# Editing a minibinder against WbbJ

The binder covers the N-terminal stretch of WbbJ, a bacterial O-acetyl transferase of lipopolysaccharide biosynthesis. This surface consists of short strands and their flanking loops, with hydrophobic and charged side chains interspersed. Every structure and change in binding described here is computed rather than measured.

Target: MNLGKRLTTGVGCRLDAFPSEPKIVLHVGNDVQINDYVHIAAIESITIKDRVLIASKVFITDHNHGSYGANHIHTSPLVPPLERALSSSAVIVEEDVWIGEFVSILPGVTIGKGSIVGTMSVVTKDIPPFSIALGSPAKVIKQFDFEKNEWVRV

Starting binder, 75 residues: DLDSNPYGYRLEFNGVTDDDVEELAKIALSGDPKEAVKILEKLSDEVKNKIKLTKRGKTKTLKEVADELAADLSN

Folding the sequences together gives this model.
């Protein structure tokens, strides 16, 4: 893993890097704040860019046990979970993102610059820049209007 | 799995601040114990005791890692 300058962490944080070859799979930028009991688990690629704030008890992963997505060959439920091949898709958290408490960021998600993810959300799809998303699954509920200088409902 | 992956590792942090952590990737990727000792010597004992490394199913504080490497290199 590559960790940036001025990283701060709370207690009980776990950063996991488990590549299939000798490469860096977890990148953390500068001025990142990671609060208590955060778990980041990378096998392919997780990038946390500069000035991201990660609240307590957030989970970020780029992989699953098996494959279940619409454009993939699916793993049979008759295979025990630990025997299933790992599948992965890169995760990117862009600059100045604020991830709320108890959020899960799932494989293949990009969170656009300056966006906010509400508490207890499960992020399964990309979030555009300068947006507020919440829920399980997370949905965009507001976007910043730079002409009005306001968060407007979408 | 943590035990079976020769390239994999976990870092566990217990309230760490800023500049000293940026070099930890070099420790995990280094094949040279002398390089690893030099990096670990830049960290205070307080910081080394706040960080745990798990590699191949074995968990140690960075203080324990530093002390073991220093002892091995003296022999």
């Amino acid at each position: 893993m590559n960790l940036g300058k001025r990283l701060t962490t709370g207690v009980g944080c776990r950063l996991d890097a488990f590549p299939s070859e000798p490469k860096i799979v977890l990148h953390v930028g500068n001025d990142v704040q990671i609060n208590d009991y955060v778990h980041i688990a990378a096998i392919e690629s997780i990038t946390i860019k500069d000035r991201v704030l990660i609240a307590s008890k957030v989970f970020i992963t780029d992989h699953n046990h098996g494959s279940y997505g619409a454009n993939h060959i699916h793993t049979s439920p008759l295979v025990p979970p630990l025997e299933r091949a790992l599948s992965s898709s890169a995760v990117i958290v862009e600059e100045d993102v604020w991830i709320g408490e108890f959020v899960s960021i799932l494989p293949g998600v990009t969170i656009g610059k300056g966006s906010i993810v509400g508490t207890m959300s499960v992020v399964t799809k990309d979030i555009p820049p300068f947006s507020i998303a919440l829920g399980s699954p997370a949905k965009v509920i507001k976007q910043f209007d730079f002409e009005k200088n306001e968060w407007v409902r979408v | 799995d943590l035990d079976s992956n020769p390239y994999g590792y976990r870092l566990e942090f217990n309230g760490v601040t800023d500049d000293d952590v940026e070099e930890l990737a070099k420790i995990a990727l280094s094949g040279d114990p002398k390089e690893a000792v030099k990096i670990l010597e830049k960290l205070s004992d307080e910081v080394k005791n706040k960080i745990k490394l798990t590699k191949r199913g074995k968990t140690k504080t960075l203080k324990e890692v530093a002390d073991e490497l220093a002892a091995d290199l003296s022999n």

Each trial applies one or more swaps to the parent sequence, the best design so far, and is compared with it.

## Trial 1: Tyr9 to His, Asp18 to Glu, Ala25 to Thr

Together, these swaps have a neutral predicted influence on binding. In the binder's first strand, His9 keeps the tyrosine's grip on target Met1 and its backbone pairing with Ala17, so another ring seems able to serve. Glu18, in the second strand, leans against target Arg6, while helix position 25 trades target Met1 for Asn2.

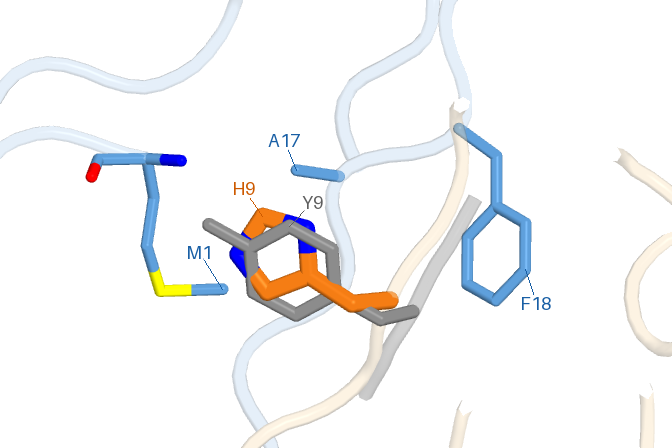
Tyr9 to His beside target Met1, Ala17 and Phe18, with the old side chain gray, the new one orange and target residues blue. Only one of the repeated predictions is pictured each time, with dashes for its possible hydrogen bonds; the text goes by what most predictions agree on, which may be fewer bonds.

## Trial 2: Leu11 to Met

The model suggests that Leu11 to Met leaves affinity where it was. Both residues rest against target Met1 and pair with the Leu15 backbone, as suits two flexible hydrophobic side chains of similar size.

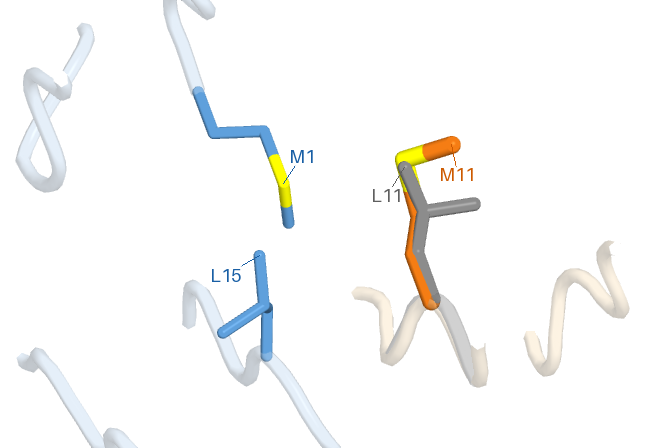
Leu11 to Met, with target Met1 and Leu15.

## Trial 3: Phe13 to His

For the Phe13 to His variant, predicted binding strength shrinks sharply, and the model cannot place the binder reliably. From the first strand, Phe13 nestles among target Leu3, Thr9 and Leu15, with backbone hydrogen bonds to Gly12 and Cys13. A smaller, polar ring probably suits this greasy patch poorly.

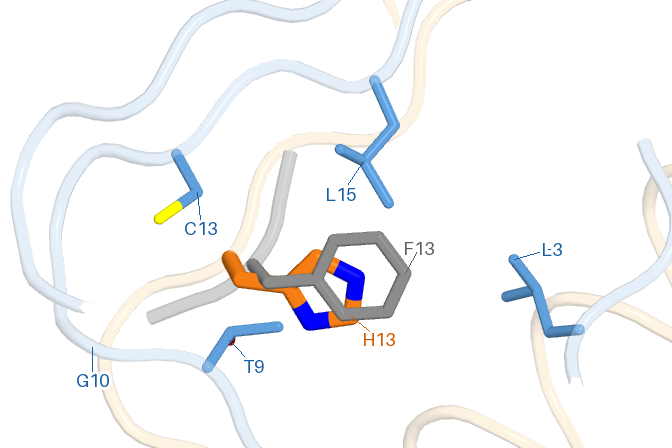
Phe13 to His, with target Leu3, Thr9, Cys13 and Leu15.

## Trial 4: Tyr9 to Trp, Phe13 to Asn, Ala25 to Tyr

By the model's reckoning, this variant is a far weaker binder than the parent sequence, with no dependable binding geometry. Asn13 again puts a polar group at the hydrophobic patch, but the bulkier residues at 9 and 25 could also crowd target Met1.

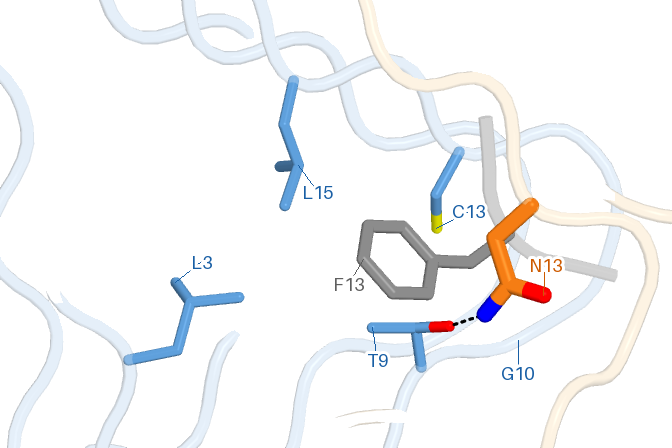
Phe13 to Asn, with target Leu3, Thr9, Cys13 and Leu15.

## Trial 5: Arg10 to Tyr

Arg10 to Tyr, in the first strand, has a neutral effect on modelled binding. The arginine forms a salt bridge with target Asp16 but sits near the like-charged Arg14. Tyrosine lies against both and reaches target Phe18, so added packing and relieved repulsion may offset the lost bridge.

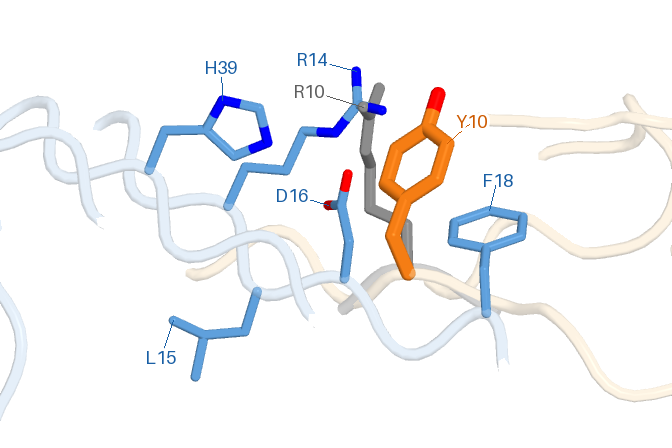
Arg10 to Tyr, with target Arg14, Asp16 and Phe18.

## Trial 6: Tyr9 to Gly

The model suggests that Tyr9 to Gly leaves affinity far lower than before, and the complex becomes uncertain. Glycine removes the ring that covers target Met1, and its flexibility probably loosens the strand pairing with Ala17.

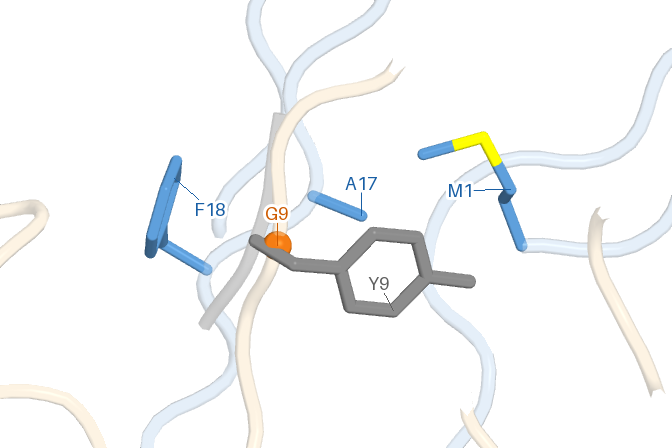
Tyr9 to Gly, with target Met1, Ala17 and Phe18.

## Trial 7: Asp18 to Leu

With Asp18 to Leu, computed binding strength grows. The aspartate only grazes target Arg6 and Leu7, whereas leucine hydrogen-bonds to both through its backbone and tucks against target Leu3 and Leu7. Binder Val16 and Leu24 also gain packing, though Val21 leaves target Leu7. A better-seated second strand plausibly explains the gain, and this variant becomes the parent sequence.

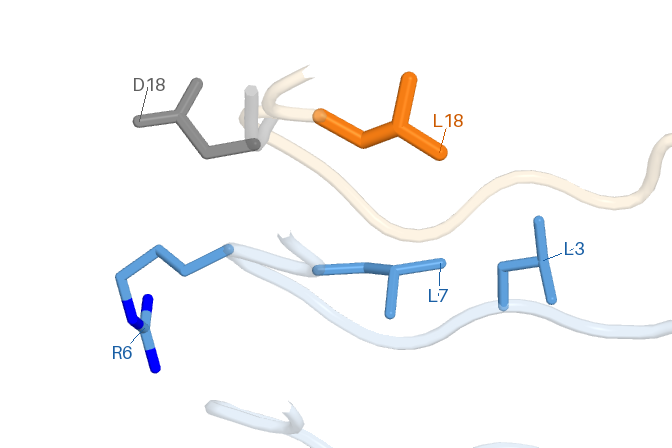
Asp18 to Leu, with target Leu3, Arg6 and Leu7.

## Trial 8: Lys48 to Leu

In the model, the Lys48 to Leu variant is a weaker binder than the parent sequence. Neither residue at this third-helix position makes lasting contact with the target, so the contacts do not explain the loss.

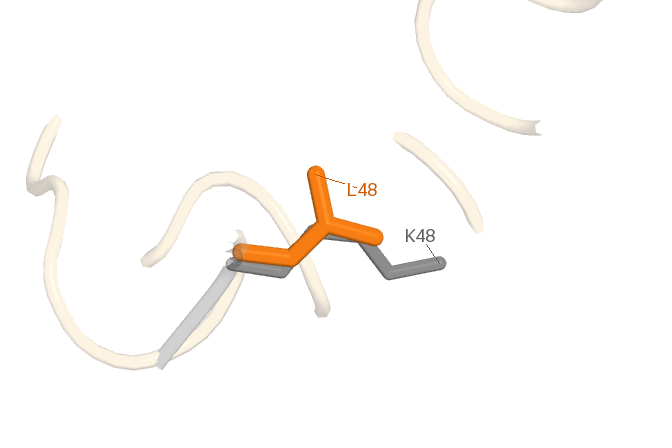
Lys48 to Leu, with no target residue close enough to draw.

## Trial 9: Leu43 to Phe

Leu43 to Phe has a neutral influence on predicted binding. This loop position stays off the interface with either side chain. Binder Leu18 loses its packing against target Leu7, at no evident cost.

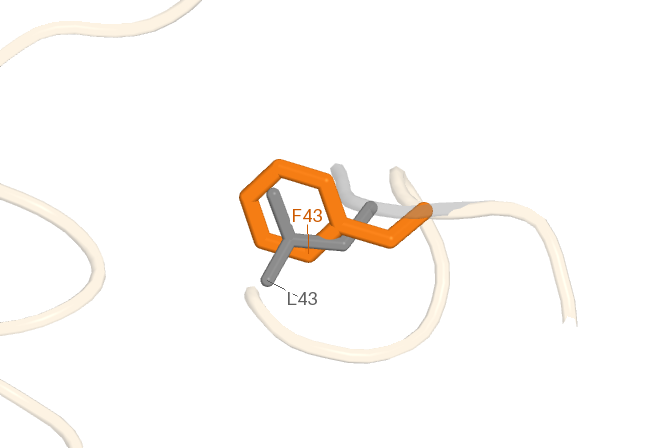
Leu43 to Phe, with no target residue nearby.

## Trial 10: Asp20 to Tyr

The model suggests that Asp20 to Tyr leaves affinity unchanged. The loop aspartate skims target Leu3, Gly4 and Lys5. Tyrosine settles against Lys5, but binder Glu22 loses its backbone bond to target Leu3, perhaps an even trade.

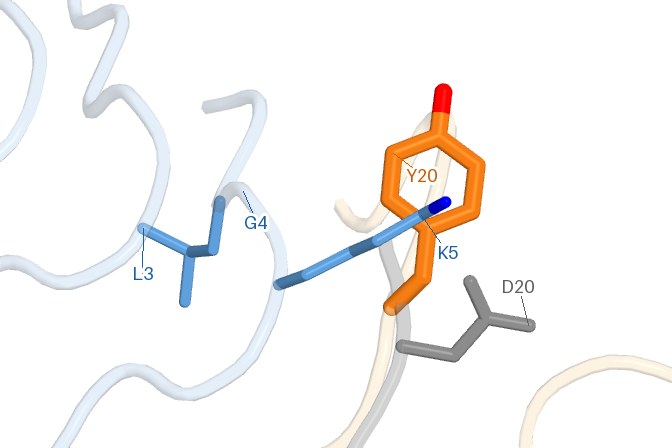
Asp20 to Tyr, with target Leu3, Gly4 and Lys5.

## Trial 11: Asn5 to Trp, Glu12 to Arg, Leu18 to Glu

For this variant, expected binding strength falls steeply, and no trustworthy complex emerges. Trp5 replaces a loop residue that touches target Phe18 and bonds to the Pro19 backbone. Arg12 may bring positive charge near target Arg14, and Glu18 removes the leucine of trial 7. Any of these could contribute.

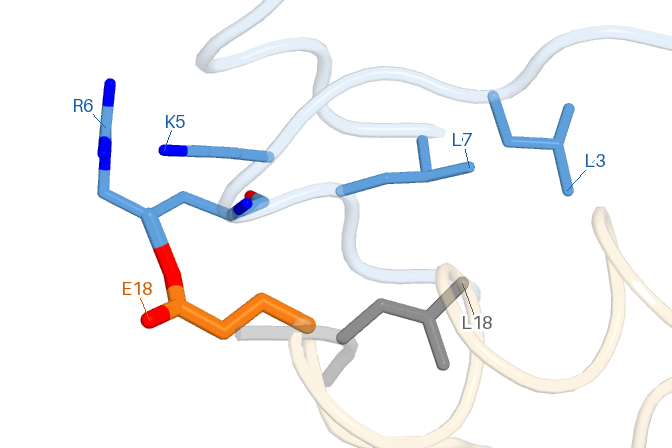
Leu18 to Glu, with target Leu3, Lys5, Arg6 and Leu7.

## Trial 12: Leu11 to Thr

By the model's reckoning, the Leu11 to Thr variant binds far more weakly than the parent sequence. Threonine still touches target Met1, pairs with Leu15 and even adds a hydrogen bond with Asp16. However, binder Phe13 loses its backbone bond to target Gly12, and binder Asn14 and Val16 lose packing. Since methionine is tolerated, a longer nonpolar side chain may be needed to keep these neighbors seated.

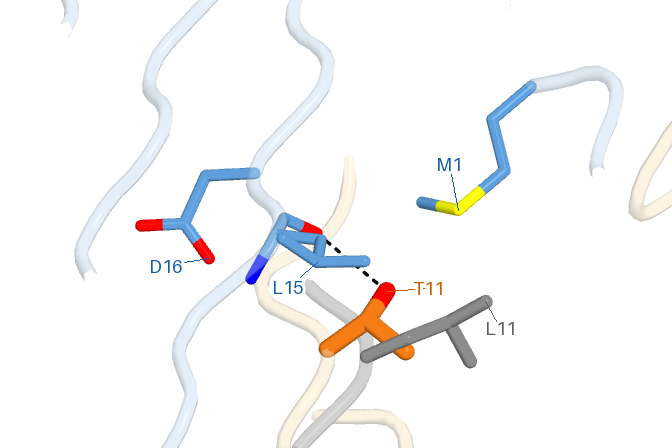
Leu11 to Thr, with target Met1, Leu15 and Asp16.

## Trial 13: Tyr9 to Ser, Asp20 to Gln, Glu22 to Gln

These swaps within the binding region strongly disfavor predicted binding. Ser9 keeps the backbone pairing with target Ala17 but lets go of Met1. In the loop, Gln20 only brushes target Lys5, and Gln22 loses its bond to Leu3. The missing ring echoes trial 6, though its share cannot be separated here.

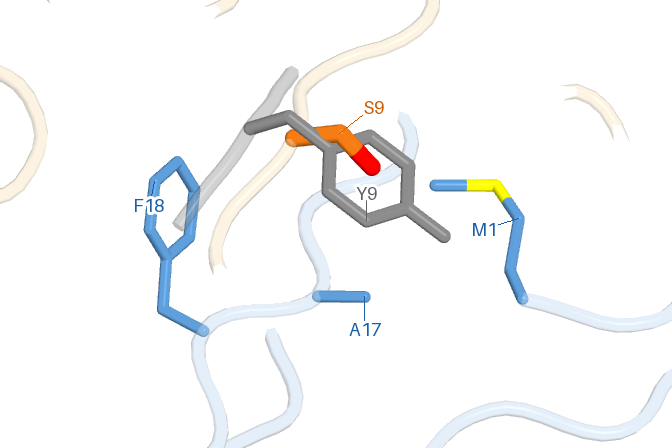
Tyr9 to Ser, with target Met1, Ala17 and Phe18.

## Trial 14: Leu18 to His

The model suggests that Leu18 to His leaves affinity lower than before. Histidine gives up the packing against target Leu3 and Leu7 and the backbone bonds to Arg6 and Leu7. The strand appears to slip back toward its loose starting arrangement.

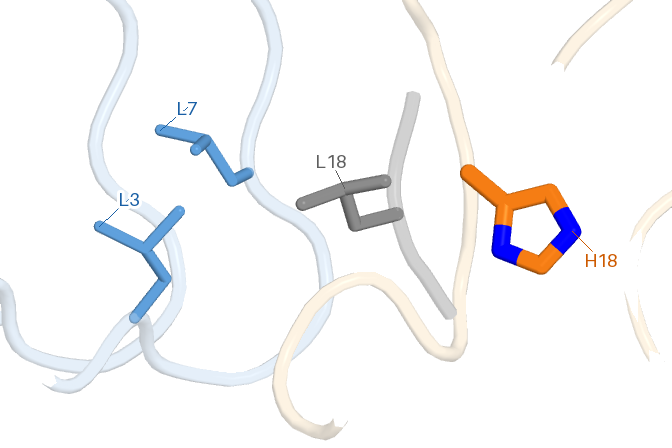
Leu18 to His, with target Leu3 and Leu7.

## Trial 15: Glu22 to Trp

For the Glu22 to Trp variant, modelled binding strength persists. Both residues bond to target Leu3 through the backbone, which probably explains why such different side chains fare alike.

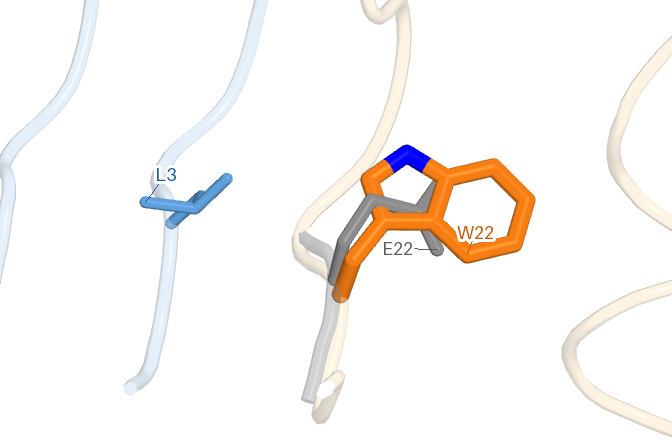
Glu22 to Trp, with target Leu3.

## Trial 16: Tyr7 to Asp, Arg10 to Thr, Val21 to Asp

The model rates this variant as good a binder as the parent sequence. Asp7 abandons the target loop from Pro19 to Pro22, and Asp21 leaves target Gly4 and Lys5. Thr10 replaces the salt bridge to target Asp16 with a hydrogen bond. Binder Asp20 gains a salt bridge with target Arg6, and binder Ile27 a backbone bond to Met1, which may compensate.

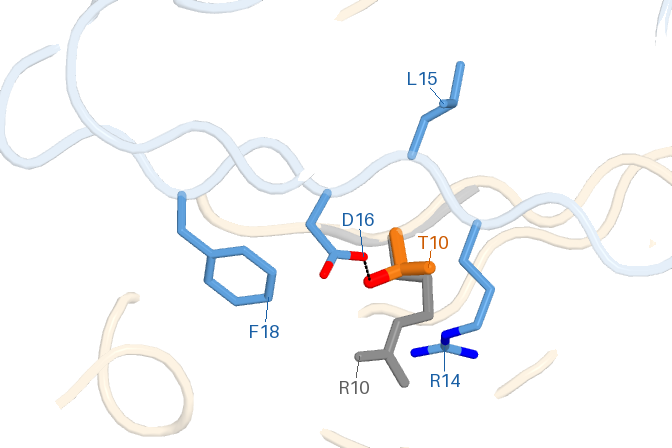
Arg10 to Thr, with target Arg14, Asp16 and Phe18.

## Trial 17: Arg10 to Gln, Asp19 to Glu, Glu22 to Lys

This set of swaps disfavors computed binding. Gln10 touches target Arg14 and Asp16 without a salt bridge, while Glu19 gains a backbone bond to target Arg6. Lys22 loses the bond to target Leu3 and may be repelled by nearby Lys5. Binder Val16 also loses a hydrogen bond to target Thr9. No single cause is isolated.

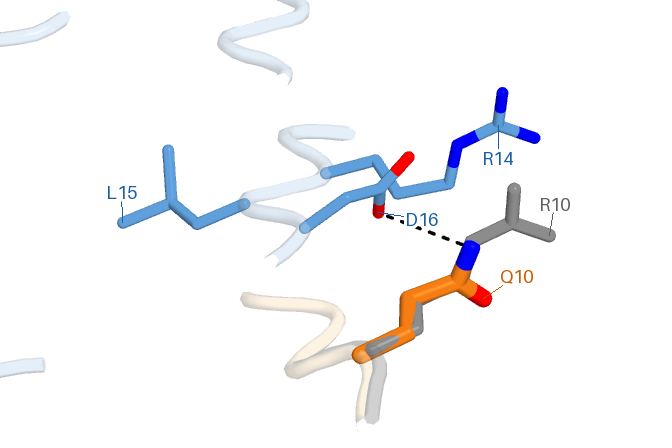
Arg10 to Gln, with target Arg14, Leu15 and Asp16.

## Trial 18: Leu18 to Ser, Pro33 to Ala, Val65 to Ile

The model suggests that these swaps leave affinity higher than before. Ser18 sheds the leucine's packing but keeps the backbone bonds to target Arg6 and Leu7. Binder Val21 now covers target Leu3 and Leu7, and binder Asp19 bonds to the Arg6 backbone, while binder Asn5, Val16 and Glu22 lose contacts. Ala33 and Ile65 lie in helices off the interface. A small residue at 18 may make room for Val21, but credit belongs to the set, which is carried forward.

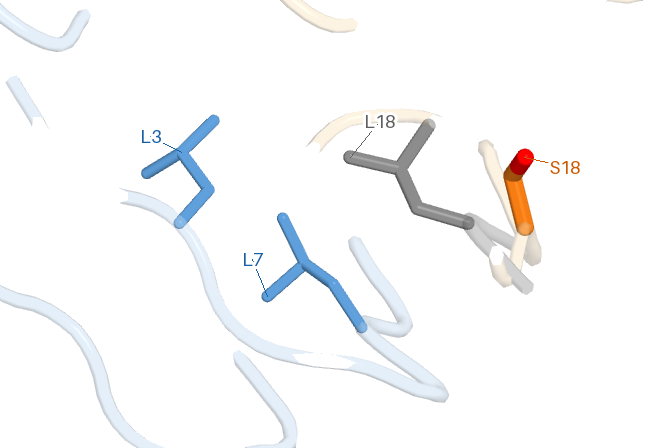
Leu18 to Ser, with target Leu3 and Leu7.

## Trial 19: Leu2 to Tyr, Leu11 to His, Thr17 to Ala

For this variant, predicted binding strength drops sharply, and the binder's placement becomes unreliable. Leu2 normally rests on target Phe18, and Thr17 only skirts target Leu7 and Thr8. Polar His11 beside target Met1 is a plausible culprit given trial 12, but it is not tested alone.

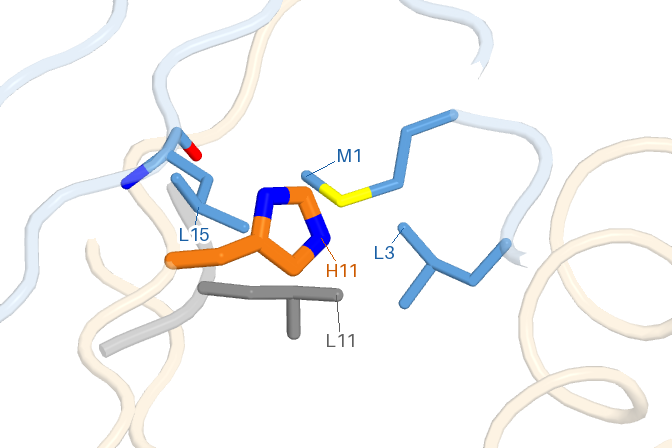
Leu11 to His, with target Met1, Leu3 and Leu15.

## The final design

The best design comes from trial 18 and differs from the start by Asp18 to Ser, Pro33 to Ala and Val65 to Ile. It is predicted to bind far better than the starting binder, with a confidently modelled interface.

Final binder: DLDSNPYGYRLEFNGVTSDDVEELAKIALSGDAKEAVKILEKLSDEVKNKIKLTKRGKTKTLKEIADELAADLSN

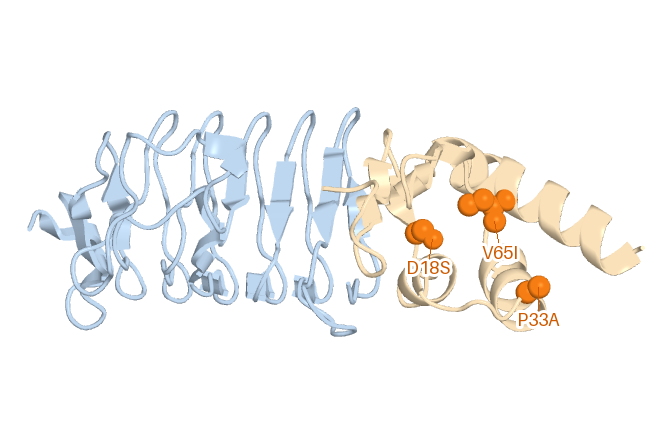
The final complex, with the target pale blue, the binder pale orange and side chains that differ from the start as orange spheres.

## What this target wants

The predictions favor two binder strands that pair with the target's backbone. The first needs a ring at 9, Tyr or His, over target Met1; a long nonpolar residue at 11, Leu or Met; and Phe at 13 against target Leu3, Thr9 and Leu15. In the second, binder Val16 pairs with target Thr9, and the favored designs pair position 18 with target Arg6 and Leu7. Either Leu18 or Ser18 accompanied by Val21 achieves this while covering target Leu3 and Leu7.

Binder positions 10, 20 and 22 are more permissive, each accepting an aromatic residue without predicted gain. The predictions argue against stripping the ring from 9, placing polar residues at 11 or 13, and using His at 18. They also disfavor Lys48 to Leu, so positions off the interface cannot be assumed free to change.